Engineer: The target is a phytocyanin domain-containing protein from Marchantiales: MESWRKMSSAVLVVMMFIGFSNAFPYQLFHQDLVVGGDAGWRVGYDYKSWGNEVPVRVGDILEFRYTIGEHTLTLLKSREAFDKCDMSDPVEEYEDGDTRIELTKPGWMYFVDAYGDHCDIGVKMAIKVAP

The starting nanobody is: QVQLQESGGGLVQAGGSLRLSCAASGSSVSRIMVGWYRQAPGKQRELVAHSNRKRTTAYADSVKGRFTISRDNAKNTVYLQMNSLKPEDTAVYYCNAAGRGPGRGFQQYWGQGTQVTVSS

The two are predicted to dock like this:
């Protein structure tokens, strides 16, 4: 009886919040995520796994933290450019050491570190942005 | 290919000033990232000052307020003005540049270094 009443009470509370939550500000579900977590944007971290395992959506902010003069951030147009580390026609380039990117459209985004050989040795991340 | 040649190092008393120069060739200093690094005996090379392509600067905490990085585009030269020098600033100072080749990331280039010695 007590577990049924607790479940019924939780269902009622959730339904009431869902009813009020239809008016949720869109920012209530948006995240500010540091790419690589405490490791930041550096050589030797597995960004392929991070990009595949961390769910992101339109409205989220990705933060890239790195030492100025040792790394950069470059946004590429395509999977082909990303796979080849072809930085001849980037969407955008950043060099400021703490780069915050608002995700404004669904679909794939391709980030690389354009410093030295960093892209070739794995300082790159493809991530799919959910609507 | 960028080539860098430092000059202006030497012996100076504590509290004094020096200006290091880095003459660049092979690219315009207006189109590249530039910086100064230093290495004291037995220590790793550390960043001292950096200027990105948008002229945003960054400094090591130990030199902030005393050192200033700048560029002279007409002379294709990068400077490090060092004021209020301390014995702990004693090191070999290296000019650094990073520029893009076609389809490539930023390639780094280093000068040969210039010795700065600060006596007490």
């Amino acid at each position: 009886m007590e577990s049924w009443r607790k479940m019924s009470s939780a269902v009622l509370v959730v339904m009431m919040f869902i009813g009020f939550s239809n008016a949720f500000p869109y920012q209530l579900f948006h995240q500010d995520l540091v790419v690589g977590g405490d490791a930041g944007w550096r050589v030797g971290y597995d960004y392929k796994s991070w990009g595949n395992e961390v769910p992101v959506r339109v409205g989220d902010i990705l933060e890239f933290r790195y030492t100025i003069g040792e790394h950069t951030l470059t946004l590429l147009k395509s999977r082909e450019a990303f796979d080849k580390c072809d930085m001849s026609d980037p969407v955008e380039e950043y060099e400021d050491g703490d780069t915050r990117i608002e995700l404004t459209k669904p679909g794939w985004m391709y980030f690389v570190d354009a410093y030295g050989d960093h892209c070739d040795i794995g300082v790159k991340m493809a991530i799919k942005v959910a609507p | 290919q960028v080539q860098l040649q430092e000059s202006g190092g030497g012996l100076v008393q504590a509290g004094g000033s020096l200006r290091l120069s880095c003459a660049a060739s092979g690219s315009s200093v207006s189109r590249i990232m530039v910086g100064w690094y230093r290495q004291a005996p037995g220590k790793q090379r550390e960043l001292v000052a950096h200027s990105n392509r948008k002229r945003t600067t960054a400094y090591a905490d130990s030199v902030k307020g005393r050192f200033t990085i700048s560029r002279d585009n007409a002379k294709n030269t990068v400077y490090l003005q060092m004021n209020s020098l301390k014995p702990e600033d004693t090191a070999v100072y290296y000019c650094n540049a990073a520029g893009r080749g076609p389809g490539r990331g930023f390639q780094q280039y280093w000068g040969q270094g210039t010795q700065v010695t600060v006596s007490s």

How does it sit?

Analyst: Numbering each chain sequentially, the binder's CDR2 meets the target's Ile68, Gly69, Glu93 and Glu95. CDR3 reaches target Met87, Glu93 and the Ala114–Gly116 loop, while binder Met33 lies against target Thr72, Glu95 and Tyr115. All structures and changes in binding here are computed, not measured.

Engineer: What is the expected outcome of His50→Thr in the binder's CDR2?

Analyst: Probably much weaker binding. His50 rests against target Ile68 and Gly69, and the variant has no reliable pose. The smaller threonine may fill that space poorly in this setting. The starting design remains the reference.

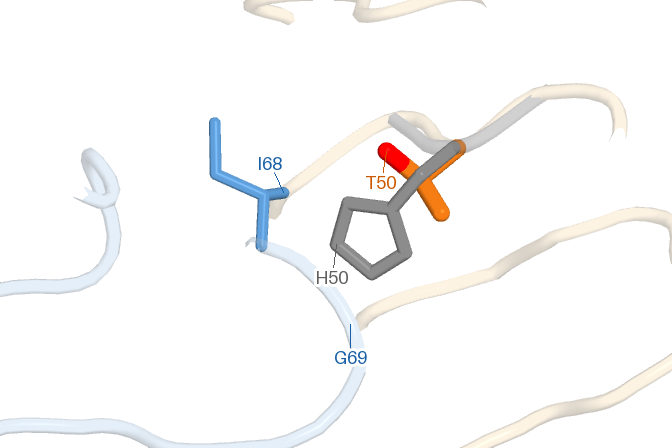
His50→Thr, overlaid on the earlier pose, with the old side chain gray, the new one orange and target Ile68 and Gly69 blue. In every panel, a dashed line is a polar contact in that particular model; the text follows the consensus of the predictions, so the two can differ.

Engineer: Are Arg100→Asn and Phe106→Leu, both in CDR3, bad news?

Analyst: Yes, predicted binding falls. Arg100 forms a salt bridge with target Glu93 and a hydrogen bond to Met87's backbone. Phe106 lies on target Thr72, Ala114 and Tyr115, with backbone bonds to Ala114 and Gly116. The variant's placement is uncertain, and losing either the charge or the ring could be responsible.

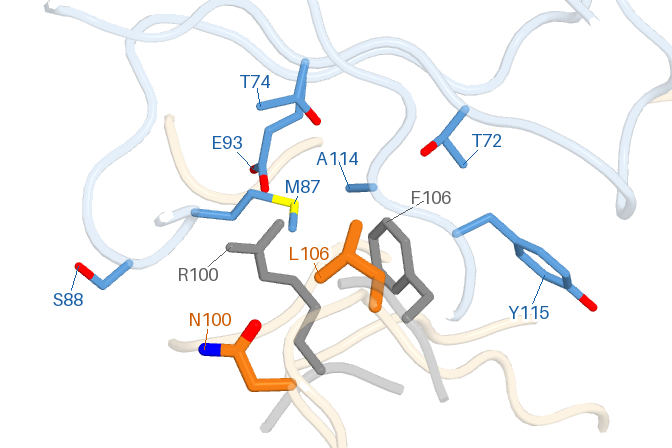
Arg100→Asn and Phe106→Leu near target Thr72, Met87, Glu93, Ala114 and Tyr115.

Engineer: Identify the impact of Asn52→Asp in CDR2 with Phe106→Tyr.

Analyst: Computed binding strength drops sharply, with no convincing pose. Asn52 touches target Glu95, so aspartate could bring repulsion. Tyrosine keeps the ring at 106 but adds a hydroxyl that may not fit. Neither effect is isolated.

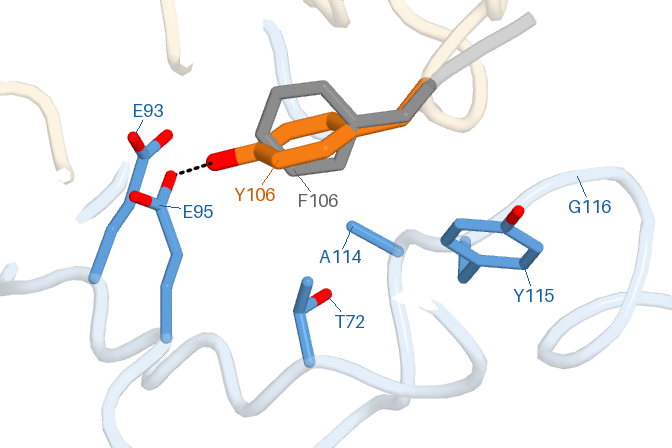
Phe106→Tyr near target Thr72, Ala114, Tyr115 and Gly116.

Engineer: Will Lys54→Ile in CDR2, with Gly105→Asp and Phe106→Leu in CDR3, bind worse?

Analyst: Yes, far worse in the prediction, and without a dependable pose. Lys54 only grazes target Glu93, and Gly105 brushes target Met87, Ala114 and Gly116. Shifting charge toward negative may suit this acidic surface badly, but the ring at 106 also disappears.

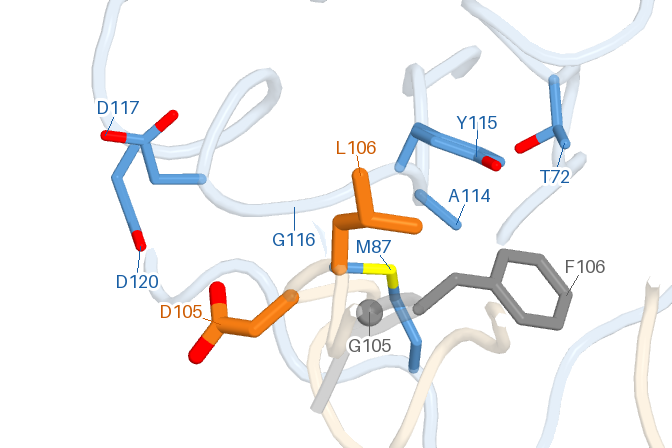
Gly105→Asp and Phe106→Leu, overlaid on the earlier pose, near target Thr72, Met87, Ala114 and Tyr115.

Engineer: What should we expect from Arg53→Asn in CDR2 and Gln107→Thr in CDR3?

Analyst: Probably greatly diminished binding. Arg53 makes salt bridges to target Glu93 and Glu95, whereas Gln107 has no lasting contact. The variant finds no clear placement. Lost charge pairing is plausible, though an indirect effect at 107 is possible.

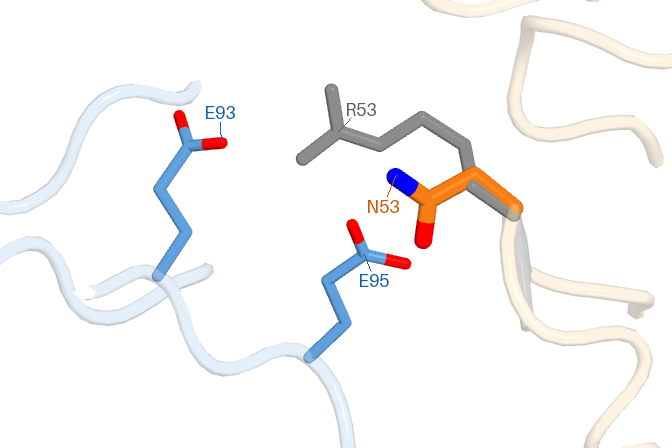
Arg53→Asn, overlaid on the earlier pose, beside target Glu93 and Glu95.

Engineer: Is Arg104→Lys in CDR3 bad news?

Analyst: Neither good nor bad, by the prediction. Both side chains are positive and only skim target Met87, so little seems to change. The reference is still the starting design.

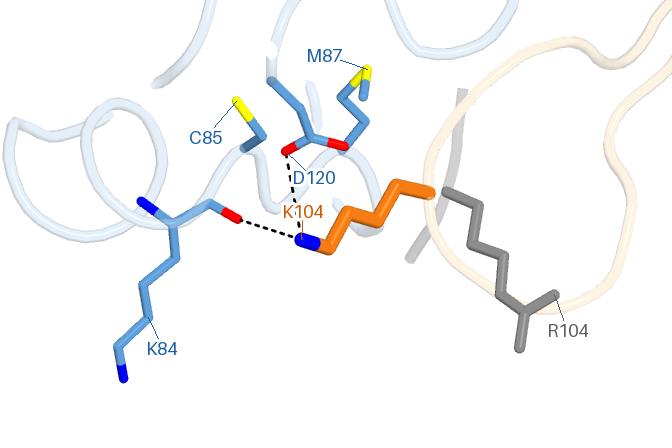
Arg104→Lys near target Lys84, Cys85, Met87 and Asp120.

Engineer: How do Gly99→Pro and Arg100→Lys in CDR3 affect binding strength?

Analyst: Predicted strength increases. Lys100 keeps the salt bridge to target Glu93 and the bond to Met87's backbone, and now also packs against Glu93. Position 99 has no steady contact either way, though proline may stiffen the loop. Binder Ala98 loses touch with target Tyr115. The pair shares the credit and enters the reference.

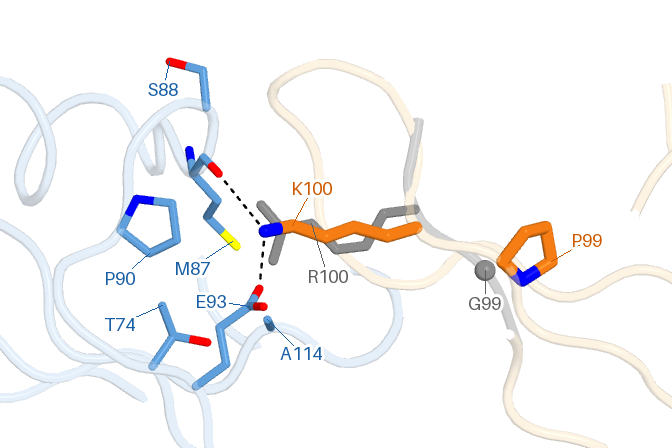
Gly99→Pro and Arg100→Lys near target Met87, Ser88, Pro90 and Glu93.

Engineer: Is the Arg53→Ser variant going to bind worse?

Analyst: Yes, it is modelled to bind worse. Serine keeps the backbone bond to target Glu95 and adds another hydrogen bond to it, but loses the packing and both salt bridges. A short polar group apparently cannot replace a long positive one here, so Arg53 stays.

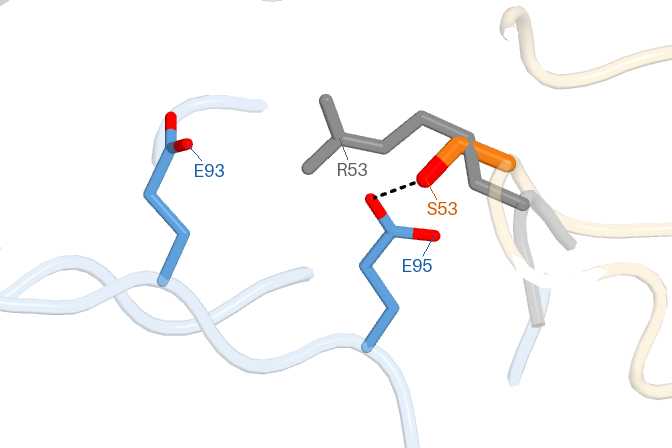
Arg53→Ser beside target Glu93 and Glu95.

Engineer: What is the expected outcome of Gly103→Ala in CDR3?

Analyst: Probably unchanged binding. Both residues bond to target Met87 backbone to backbone, which needs no particular side chain. The reference keeps glycine.

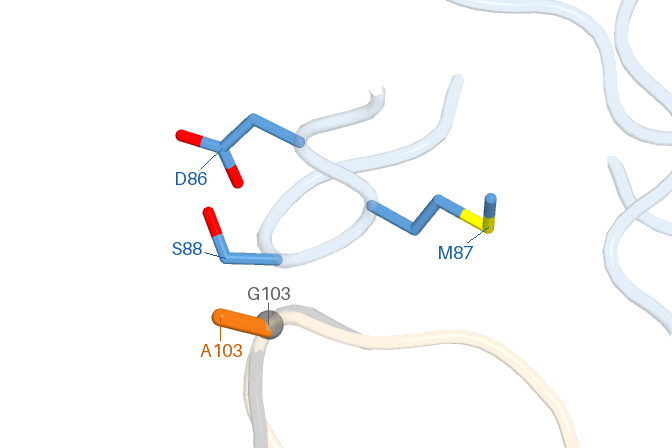
Gly103→Ala beside target Asp86, Met87 and Ser88.

Engineer: Do Arg53→Leu and Thr56→Tyr in CDR2 spell trouble?

Analyst: Yes, a large loss of binding is predicted, and the pose is unresolved. Leucine cannot pair with the target's glutamates, consistent with the other replacements at 53. Tyrosine also adds bulk where Thr56 just reaches target Ile68, so either may contribute.

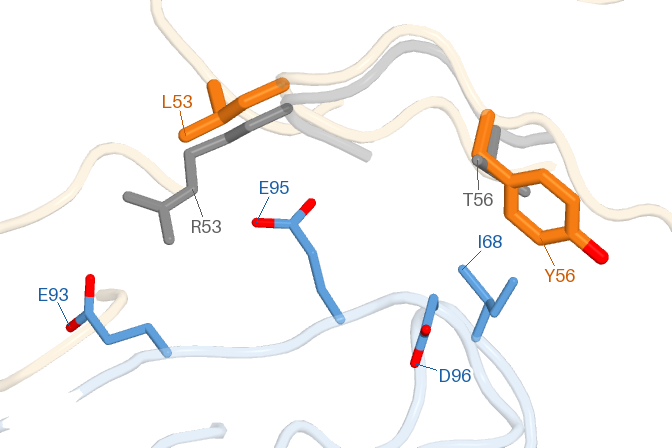
Arg53→Leu and Thr56→Tyr near target Ile68, Glu93, Glu95 and Asp96.

Engineer: Identify the impact of His50→Thr together with Gly103→Arg.

Analyst: Computed binding strength increases, and both join the reference. Thr50 hydrogen-bonds to the backbone of target Ile68, where histidine only packed, and still touches Gly69. Arg103 retains the backbone bond to target Met87. His50→Thr alone fared badly in the first round, so its effect seems to depend on context, perhaps Arg103 or the inherited Pro99 and Lys100.

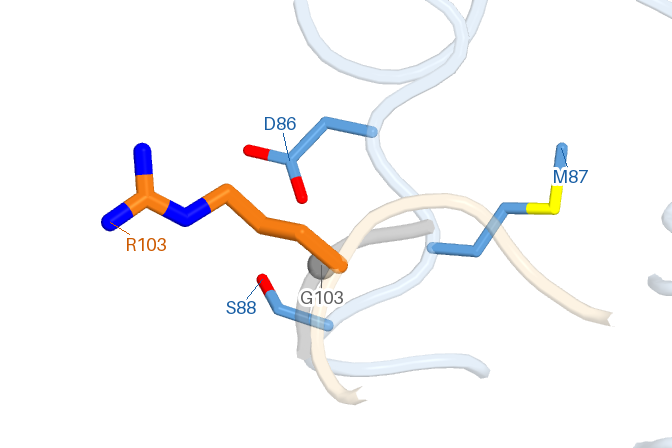
Gly103→Arg beside target Asp86, Met87 and Ser88.

Engineer: Will Thr56→Arg with Phe106→Gly bind worse?

Analyst: Yes, predicted binding is far worse, with no trustworthy pose. Thr56 now rests on target Ile68, where arginine may be too large. Glycine removes the ring lying on target Thr72, Ala114 and Tyr115 and could loosen the backbone that bonds there. These effects cannot be separated.

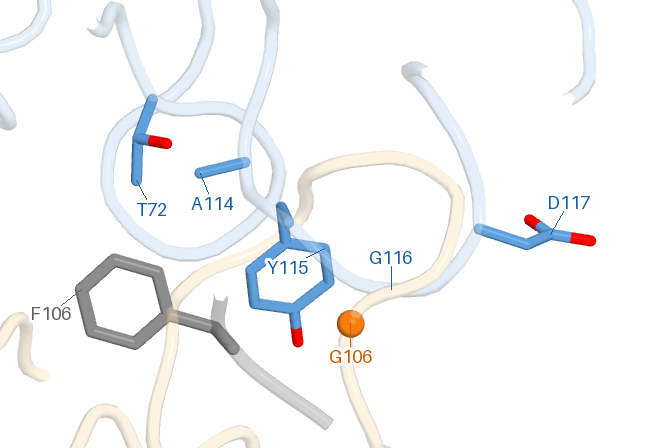
Phe106→Gly, overlaid on the earlier pose, near target Thr72, Ala114, Tyr115 and Gly116.

Engineer: What do you expect from Thr56→Glu alone?

Analyst: Probably improved binding. The side chain trades contact with target Ile68 for contact with target Asp96, and binder Arg103 gains a salt bridge to target Asp86. Two neighbouring acids would normally repel, so the local contact does not explain the gain; the interface may settle differently overall. Glu56 is carried forward.

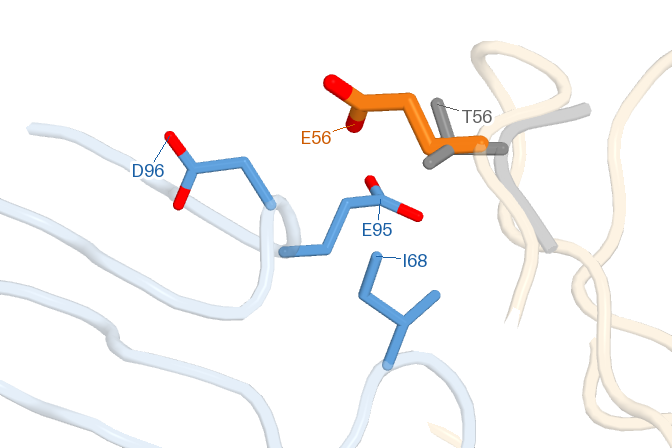
Thr56→Glu near target Ile68, Glu95 and Asp96.

Engineer: Is Ile32→Leu in CDR1, with Ala98→Leu and Arg103→Met in CDR3, bad news?

Analyst: No, the prediction is good news, and all three enter the reference. Position 32 stays off the interface. Ala98 is by now touching target Tyr115 again, and leucine offers that ring more nonpolar surface, while binder Phe106 loses contact with it. Met103 gives up the bridge to target Asp86 but keeps the Met87 backbone bond. Binder Arg104 gains a bond to target Cys85's backbone. No single replacement can claim the gain.

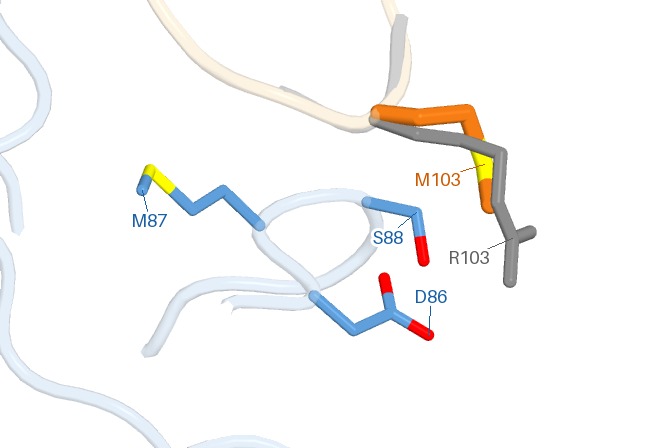
Arg103→Met beside target Asp86, Met87 and Ser88.

Engineer: What do Thr50→His and Met103→Gly do to binding strength?

Analyst: Predicted strength falls steeply. His50 packs on target Ile68 and Gly69 without threonine's hydrogen bond, while Gly103 still bonds to target Met87. Binder Tyr37 loses its bond to target Glu70, binder Leu47 its packing there, and binder Asn96 its bond to target Tyr115. Binder Arg53 regains a bridge to target Glu93 and binder Ala58 touches target Ile68, apparently without compensating. The pair seems to shift the wider interface, and the reference stands.

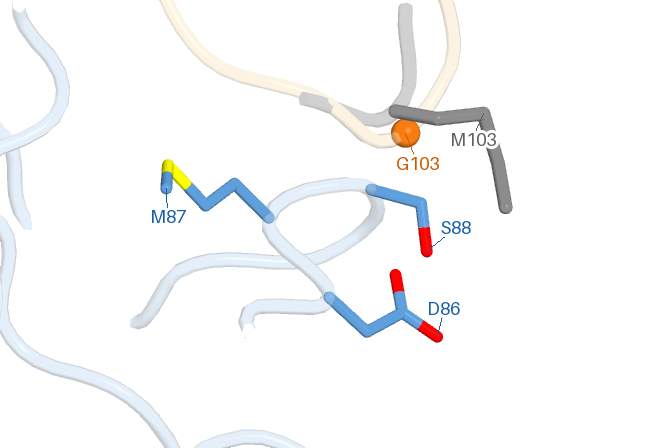
Met103→Gly beside target Asp86, Met87 and Ser88.

Engineer: Which design is best overall?

Analyst: The reference from round fourteen, with a confidently modelled interface and far better predicted binding than the start. It carries Ile32→Leu, His50→Thr, Thr56→Glu, Ala98→Leu, Gly99→Pro, Arg100→Lys and Gly103→Met.

Its sequence is: QVQLQESGGGLVQAGGSLRLSCAASGSSVSRLMVGWYRQAPGKQRELVATSNRKRETAYADSVKGRFTISRDNAKNTVYLQMNSLKPEDTAVYYCNALPKGPMRGFQQYWGQGTQVTVSS

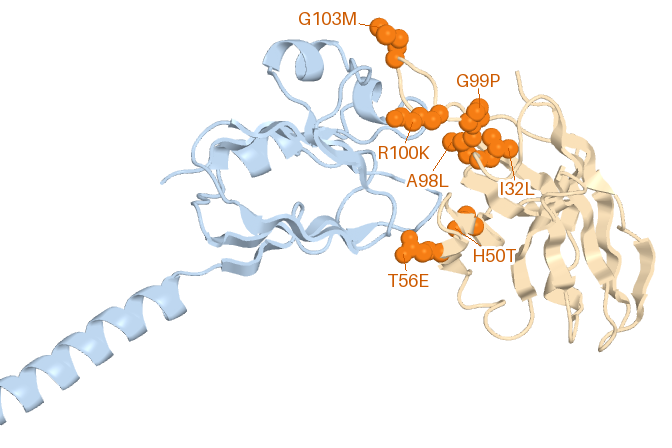
The final complex, target pale blue and binder pale orange, with side chains that differ from the start as orange spheres.

Engineer: What does this target want from a binder?

Analyst: The predictions favor long positive side chains facing its acids: binder Arg53 at target Glu95 and Lys100 at Glu93. Binder Arg104 also ends up pairing with target Asp120. They favor nonpolar cover too, with binder Met33 and Leu98 on target Tyr115, and Phe106 on Thr72 and Ala114.

Hydrogen bonds link binder Thr50 to target Ile68, Asn52 to Glu95, Tyr37 to Glu70 and Asn96 to Tyr115. The binder's backbone at 103 holds target Met87 with varied side chains, and at 106 it holds Ala114 and Gly116. Glutamate is favored over threonine at binder position 56, for unclear reasons.

The predictions argue against removing the charge at 53 or restoring His50 and Gly103 together. They also suggest caution about replacing Phe106, neutralizing 100, or putting aspartate at 52 or 105, although those replacements appear only in combinations.